# Reading side-chain swaps in a minibinder for a STAS domain

The target is a STAS domain-containing protein from Actinomycetota: MRSPEAPLPEPVVWALGPGLARADIPGLCDRLEILLDAVDGVVEFDVSAVHRPDAVTVDALARLHLAARRRGRRIQISGASPGLVALLSLIGLADVLPLR

The starting minibinder has 92 residues: RDRRRVEELEAEVELVEDLLPVARPVQLDFIIDNVETAVRRGGSPRAVRAKRRRLLRRVRRTLRRMSRVLARVERRLRRARRRGRRGRRRRR

A model of the two together, with the target as the first chain:
């Protein structure tokens, strides 16, 4: 439901860069949980800088999604290349993750 | 410069292989989360078990699909390597 006079929730945009290491993922999830406690809206992960999709990016997105789900919250994922979408589809996450 | 077909296929094999150890833990964690949610919402033991079975079947289908993709790309890689040796000069 939307009211013309109500404030629109503004997404908080978080850019994920290339070169993520698997060891970074727990820290990303911890930071997401802190951010979700501080804001009411949807957190959007912009992955447009990831030009070469890899397993670490897929792992990170899945873990971030699960962290948000455990808190009853949602994320959005924007800027996913066709290659990244294909990897997510292969692993069975394309219909689970909120891709734009 | 054009990438060789062999190099392209090698990259595809590597990518699928890197995804395999991610797929199973992630899928299992999604099942655990969904089952816990069903219990919290008051699902009967039968309904919770049925949901768990459905989710496990989906994971098995996903893992089989990934294995088939890997096998297919590996076969294509082997064929491409053989064509390069038989139909063209060997690499120096």
């Amino acid at each position: 439901m939307r009211s013309p006079e109500a404030p629109l929730p503004e997404p908080v945009v978080w850019a994920l860069g290339p070169g993520l290491a698997r060891a970074d993922i727990p820290g990303l999830c911890d930071r997401l949980e802190i951010l979700l406690d501080a804001v009411d809206g949807v957190v959007e992960f912009d992955v447009s800088a990831v030009h070469r999709p890899d397993a670490v990016t897929v792992d990170a997105l899945a873990r971030l999604h699960l962290a948000a789900r455990r808190r009853g919250r949602r994320i959005q994922i924007s800027g996913a290349s066709p290659g990244l979408v294909a990897l997510l589809s292969l692993i069975g996450l394309a219909d689970v993750l909120p891709l734009r | 410069r054009d990438r060789r077909r062999v190099e392209e296929l090698e990259a595809e094999v590597e990518l699928v292989e890197d995804l395999l150890p991610v797929a199973r833990p992630v899928q299992l964690d999604f099942i655990i989360d969904n089952v816990e949610t069903a219990v919290r919402r008051g699902g009967s033991p039968r309904a919770v078990r049925a949901k768990r079975r459905r989710l496990l079947r989906r994971v098995r289908r996903t893992l089989r699909r990934m294995s088939r993709v890997l096998a297919r790309v590996e076969r294509r890689l082997r064929r491409a390597r053989r064509r390069g040796r038989r139909g063209r000069r060997r690499r120096r």

The target's site combines a helical stretch from A55 to R70, helical residues L87, L90 and I91, and adjoining loops. All structures and binding effects here are a model's predictions, not measurements. Every swap is in the binder, and each variant is compared with the parent, the best design so far.

## 1. L19D

What is the predicted impact of L19D on binding strength?

It falls sharply. L19, in the binder's first helix, rests against the target's A55, V58 and L87, and the variant has no reliable placement. Burying a charged aspartate among these nonpolar side chains is probably too costly.

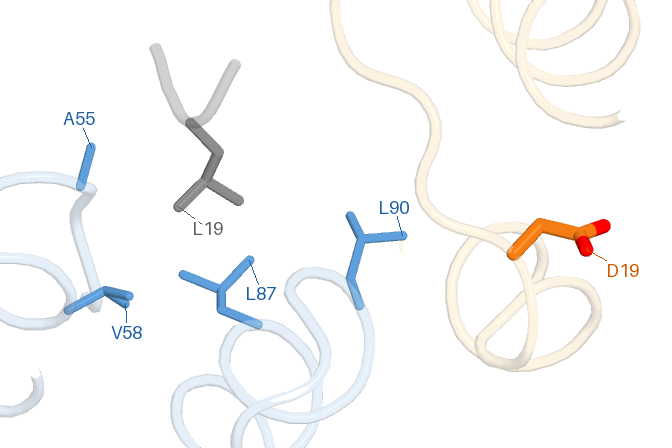
L19D near target A55, V58, L87 and L90, overlaid on the parent's pose, with the old side chain gray, the new one orange and target residues blue. In every panel, a dashed line is a polar contact in that particular model; the text follows the consensus of the predictions, so the two can differ.

## 2. D18E, P25V, R65F

Going by predicted binding, keep or toss D18E with P25V and R65F?

Toss; modelled binding is far worse, and the pose becomes uncertain. Binder D18 and P25 only graze the target, but R65, in the second helix, hydrogen-bonds to the backbone of target S89 and L90. Phenylalanine's ring cannot do that, although removing a proline could also reshape the first helix.

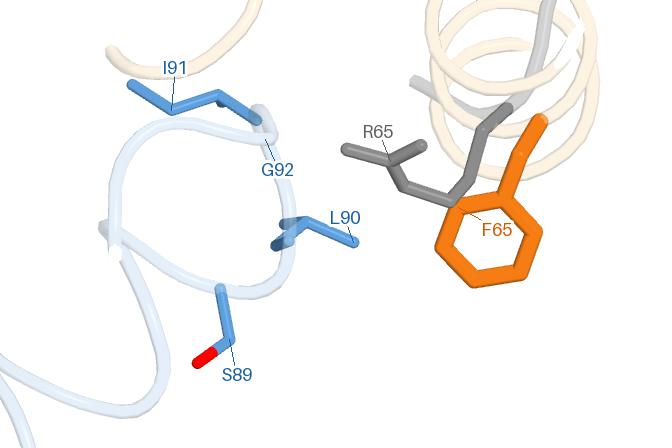
R65F beside target S89, L90, I91 and G92.

## 3. L15E, L19W, A23G

Is the L15E, L19W, A23G variant predicted to bind more tightly or more loosely than the parent?

Much more loosely, with no dependable pose. Binder L15 meets target D54 and L87, L19 fills the neighboring nonpolar patch, and A23 touches target I91. Charge repulsion, crowding and a glycine-weakened helix are all plausible causes.

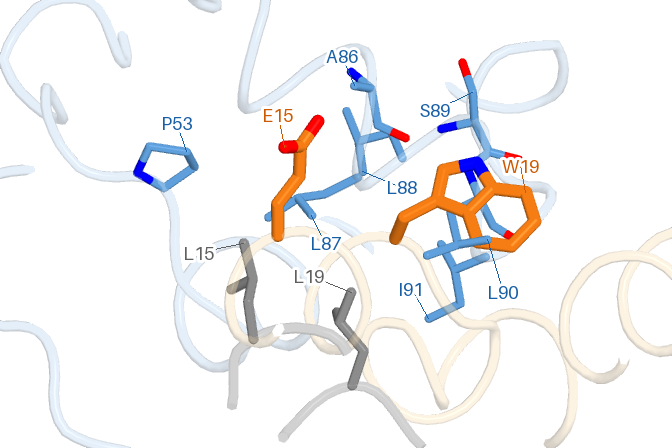
L19W and L15E overlaid on the parent's pose, near target P53, L87, L90 and I91.

## 4. Q27F

Is Q27F expected to bind worse than the parent?

Yes, far worse, and the model cannot place it with confidence. Binder Q27 hydrogen-bonds to the backbone of target I91. A phenyl ring adds bulk and leaves that backbone without its partner, which may explain the loss.

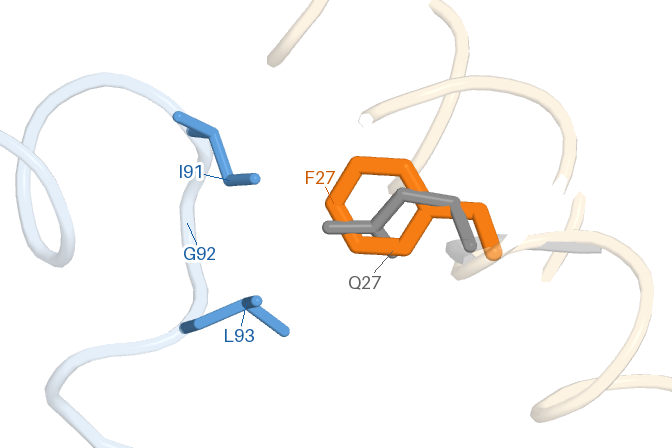
Q27F beside target I91, G92 and L93.

## 5. F30M, N34D, R65M

Does the F30M, N34D, R65M variant retain less predicted affinity than the parent?

Yes, it retains less. Binder F30 lies against target H65, L66, L93 and V96, whereas methionine reaches only L66 and L93. Binder M65 still touches target L90 but lacks arginine's backbone hydrogen bonds. A new salt bridge from binder D34 to target R69, and contact between binder M66 and target I91, apparently fail to compensate.

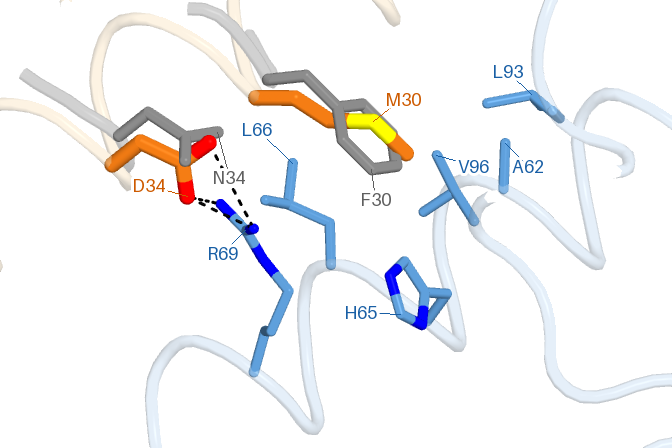
F30M and N34D with target H65, L66, R69, L93 and V96.

## 6. L19F, D33N, T62S

In which direction are L19F, D33N and T62S predicted to shift affinity?

Steeply downward, with no trustworthy pose. Phenylalanine may crowd the space binder L19 fills, asparagine lacks the charge for D33's salt bridge to target R69, and serine removes a methyl group from T62, which touches target I91. Their separate effects are unknown.

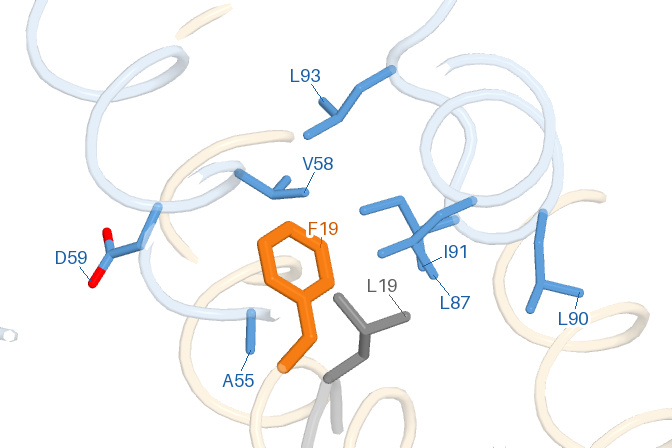
L19F among target A55, V58, L87 and I91.

## 7. D33S

How does D33S affect computed binding strength?

Binding weakens. Serine still hydrogen-bonds to target R69, but the salt bridge is gone. Nonpolar contacts shuffle along the first helix, and binder D29 loses its own salt bridge to target R63. The charge at position 33 seems to help hold the helix in place.

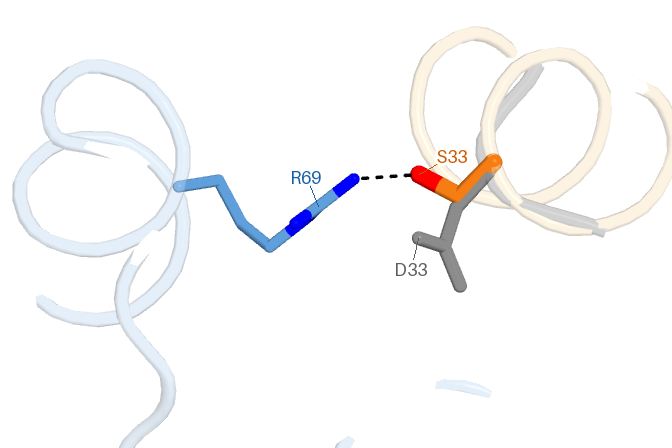
D33S and target R69, with the parent laid onto the variant's pose.

## 8. V16L, V22Y

For predicted binding, is V16L with V22Y one to keep or toss?

Toss; modelled binding drops heavily and no pose is convincing. Binder V16 touches target L90, and V22 sits against target D59 and I91. Both replacements are larger, and tyrosine especially may not fit, though neither is tested alone.

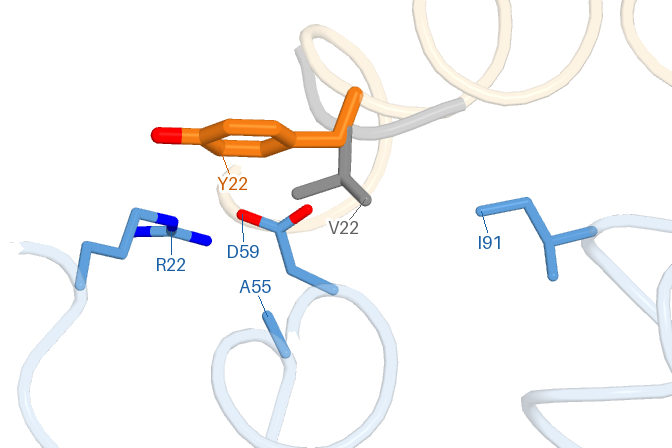
V22Y near target R22, A55, D59 and I91.

## 9. A11Y, V22I

Is the A11Y, V22I variant a tighter or a looser binder in the model?

Tighter, and it becomes the parent. Binder A11 has no lasting contact, but tyrosine reaches a target loop, lying against R52 and hydrogen-bonding to the backbone of P53. Binder I22 keeps valine's partners, target D59 and I91, with an extra carbon, and binder M66 gains contact with target I91. Either swap could supply the benefit.

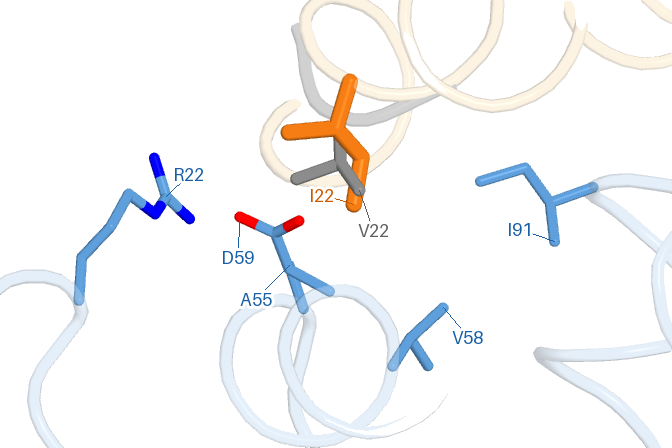
V22I among target A55, V58, D59 and I91.

## 10. I22L, D29H

Is the I22L, D29H variant predicted to be worse at binding than the parent?

Yes, by a wide margin. Leucine at binder position 22 keeps target D59 but trades I91 for A55, so branching may matter even at equal size. Binder H29 touches target L66 in place of the salt bridge to R63. Binder F30 also loses target A62, and binder M66 loses target I91.

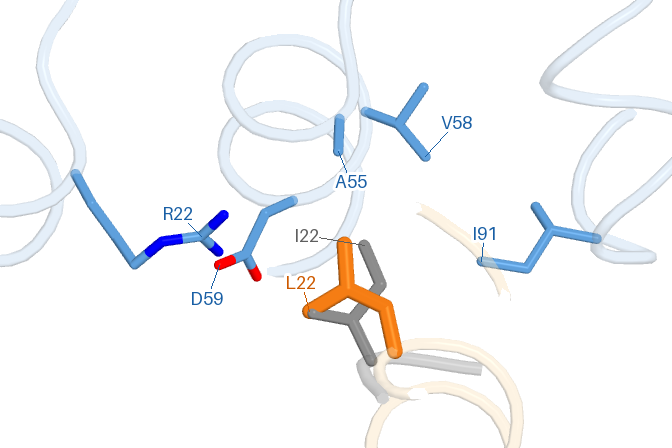
I22L with target A55, V58, D59 and I91.

## 11. F30W

Does F30W hold less computed affinity than the parent?

Yes, it holds less. Binder F30 touches target A62, H65, L66, L93 and V96, while tryptophan keeps only V96. Contacts shift elsewhere too: binder Y11 loses its hydrogen bond and D29 its salt bridge. The double ring is probably too large to seat here.

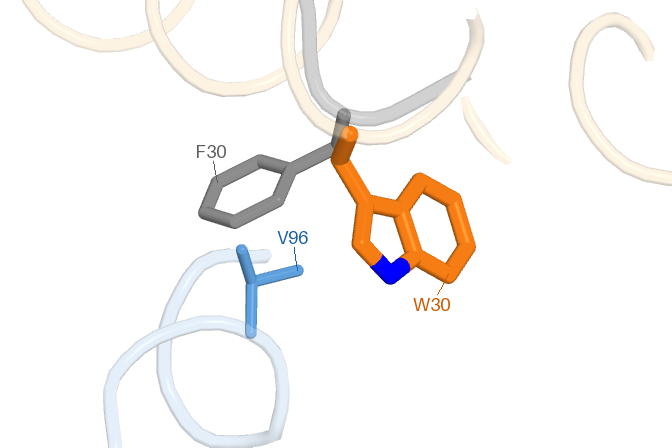
F30W and target V96, with the parent laid onto the variant's pose.

## 12. V26M

Which way is V26M expected to move affinity?

Downward. Binder V26 nestles against target A62 and L93. Methionine keeps A62 but exchanges L93 for I91, and binder F30 loses touch with target A62. A compact side chain seems to fit better beside the ring.

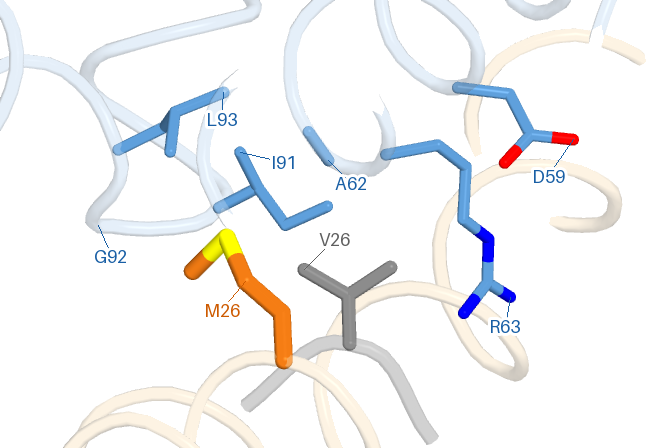
V26M among target A62, I91, G92 and L93.

## 13. Y11T, Q27T, V69Y

What do Y11T, Q27T and V69Y together do to predicted binding strength?

They reduce it greatly. Binder T11 loses tyrosine's hold on target R52 and P53. The parent's Q27 hydrogen-bonds to the backbone of target I91 and G92, but threonine only brushes I91. Binder Y69 meets target L90, as valine does. The shorter side chains are the likelier culprits.

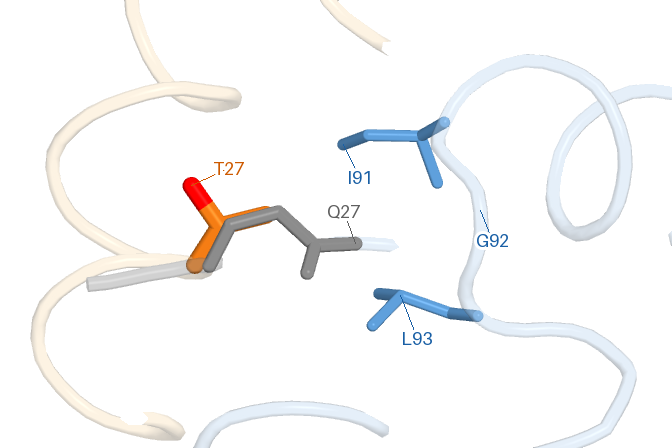
Q27T beside target I91, G92 and L93.

## 14. I22E, Q27F, F30S

On modelled binding, should I22E with Q27F and F30S be kept or tossed?

Tossed; predicted binding is far poorer, with no settled pose. Glutamate brings a like charge toward target D59, serine removes the ring at binder position 30, and Q27F is already damaging alone in the starting design. Any could contribute.

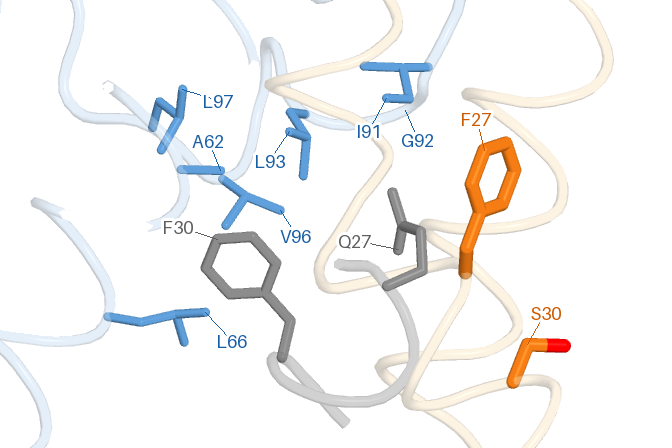
F30S and Q27F overlaid on the parent's pose, near target L66, I91, L93 and V96.

## 15. M66W

Should we expect M66W to bind more tightly or more loosely than the parent?

Far more loosely, and its placement is unreliable. Binder M66 reaches from the second helix to target L90 and I91. A flexible methionine can adapt to that surface, whereas rigid, bulky tryptophan probably cannot.

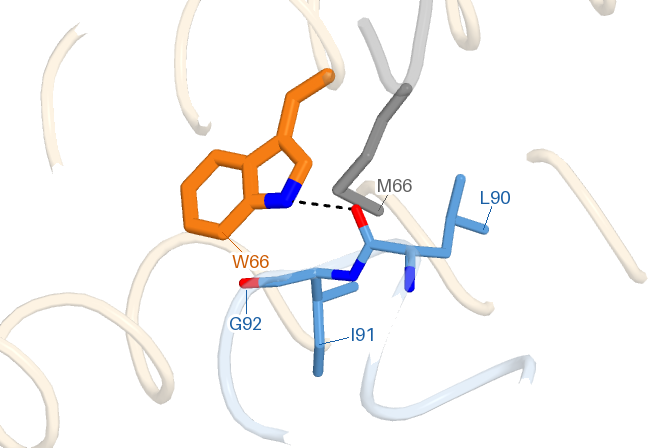
M66W beside target L90, I91 and G92.

## 16. Q27A, D33E

Does the model make the Q27A, D33E variant a worse binder than the parent?

Yes, much worse. Alanine gives up binder Q27's hydrogen bonds to the target backbone. Binder E33 still touches target R69 but loses the salt bridge and the contact with L66, so keeping the charge does not guarantee the geometry. Binder F30 also loses target A62.

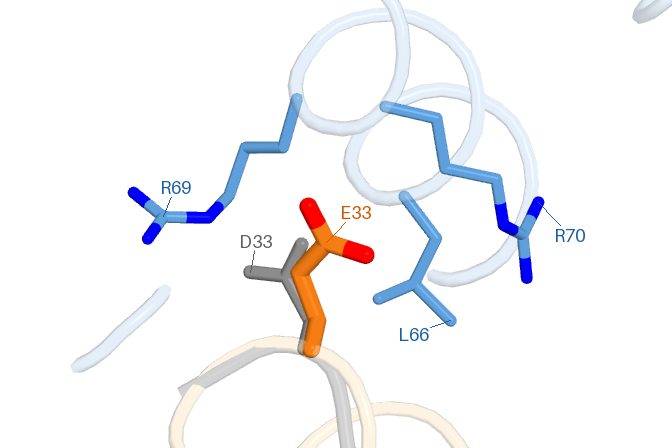
D33E near target L66, R69 and R70.

## 17. F30Y

Is F30Y predicted to retain less affinity than the parent?

No, it holds far more and becomes the parent. Tyrosine keeps the ring's contacts with target H65, L66, L93 and V96, exchanges A62 for R69, and adds a hydrogen bond to H65. Its hydroxyl likely supplies that bond without the bulk of tryptophan.

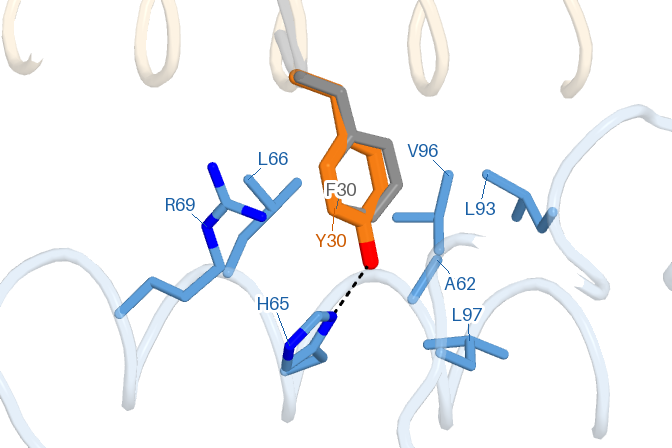
F30Y among target H65, L66, R69, L93 and V96.

## 18. L15V, K51L, T62I

Where is affinity predicted to go with L15V, K51L and T62I?

Upward, and these swaps are carried forward. Binder V15 keeps target L87 and drops D54, while I62 keeps target I91 and adds G92. Binder position 51 has no persistent target contact either way, so contacts cannot explain any effect there. Better nonpolar fit is plausible, but no single swap can be credited.

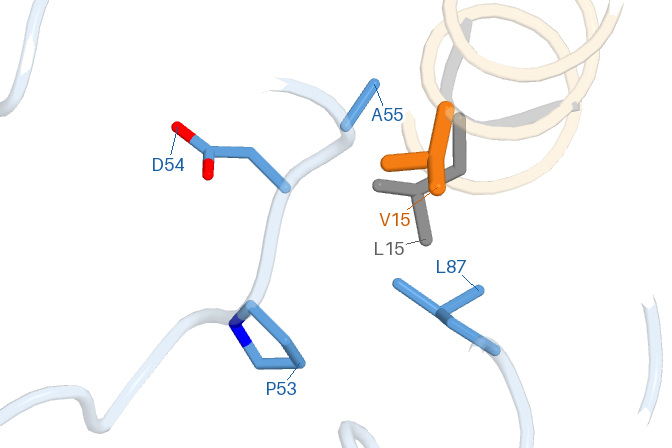
L15V near target P53, D54, A55 and L87.

## The final design

The best design overall carries A11Y, L15V, V22I, F30Y, K51L and T62I. It has a confidently modelled interface and is predicted to bind far better than the start.

Its sequence: RDRRRVEELEYEVEVVEDLLPIARPVQLDYIIDNVETAVRRGGSPRAVRALRRRLLRRVRRILRRMSRVLARVERRLRRARRRGRRGRRRRR

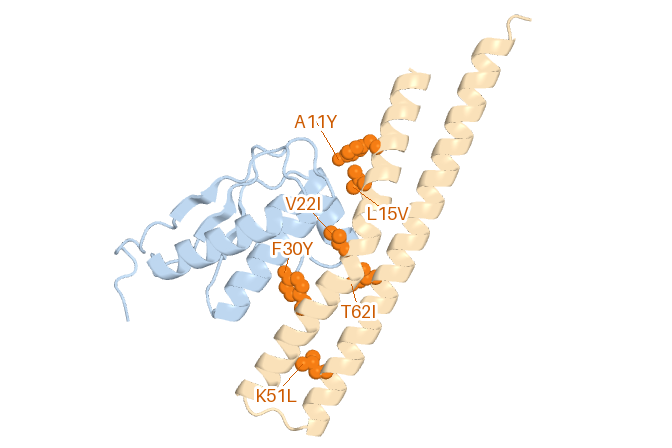
The final complex, with the target pale blue, the binder pale orange and side chains that differ from the start as orange spheres.

## What this target wants

The predictions favor a closely fitted nonpolar face. Binder V15, V16, L19, I22, A23 and V26 cover target A55, V58, A62, L87, L90, I91 and L93, supported by I62, M66 and V69 on the second helix. These binder positions appear to suit small or medium aliphatic side chains.

Around that face, the predictions favor tyrosine at binder position 30 for target H65 and its neighbors, and glutamine at 27 for the backbone of target I91 and G92. Aspartates at binder 29 and 33 pair with target R63 and R69. With less direct evidence, binder Y11 holds target R52 and P53, N34 hydrogen-bonds to target R69, and R58 engages target G92 and D95.

The predictions argue against charge at binder position 19, tryptophan at 30 or 66, methionine at 26, and replacing Q27 or D33. Aromatic rings at binder 19 or 22 also look unfavorable, though they appear only alongside other swaps.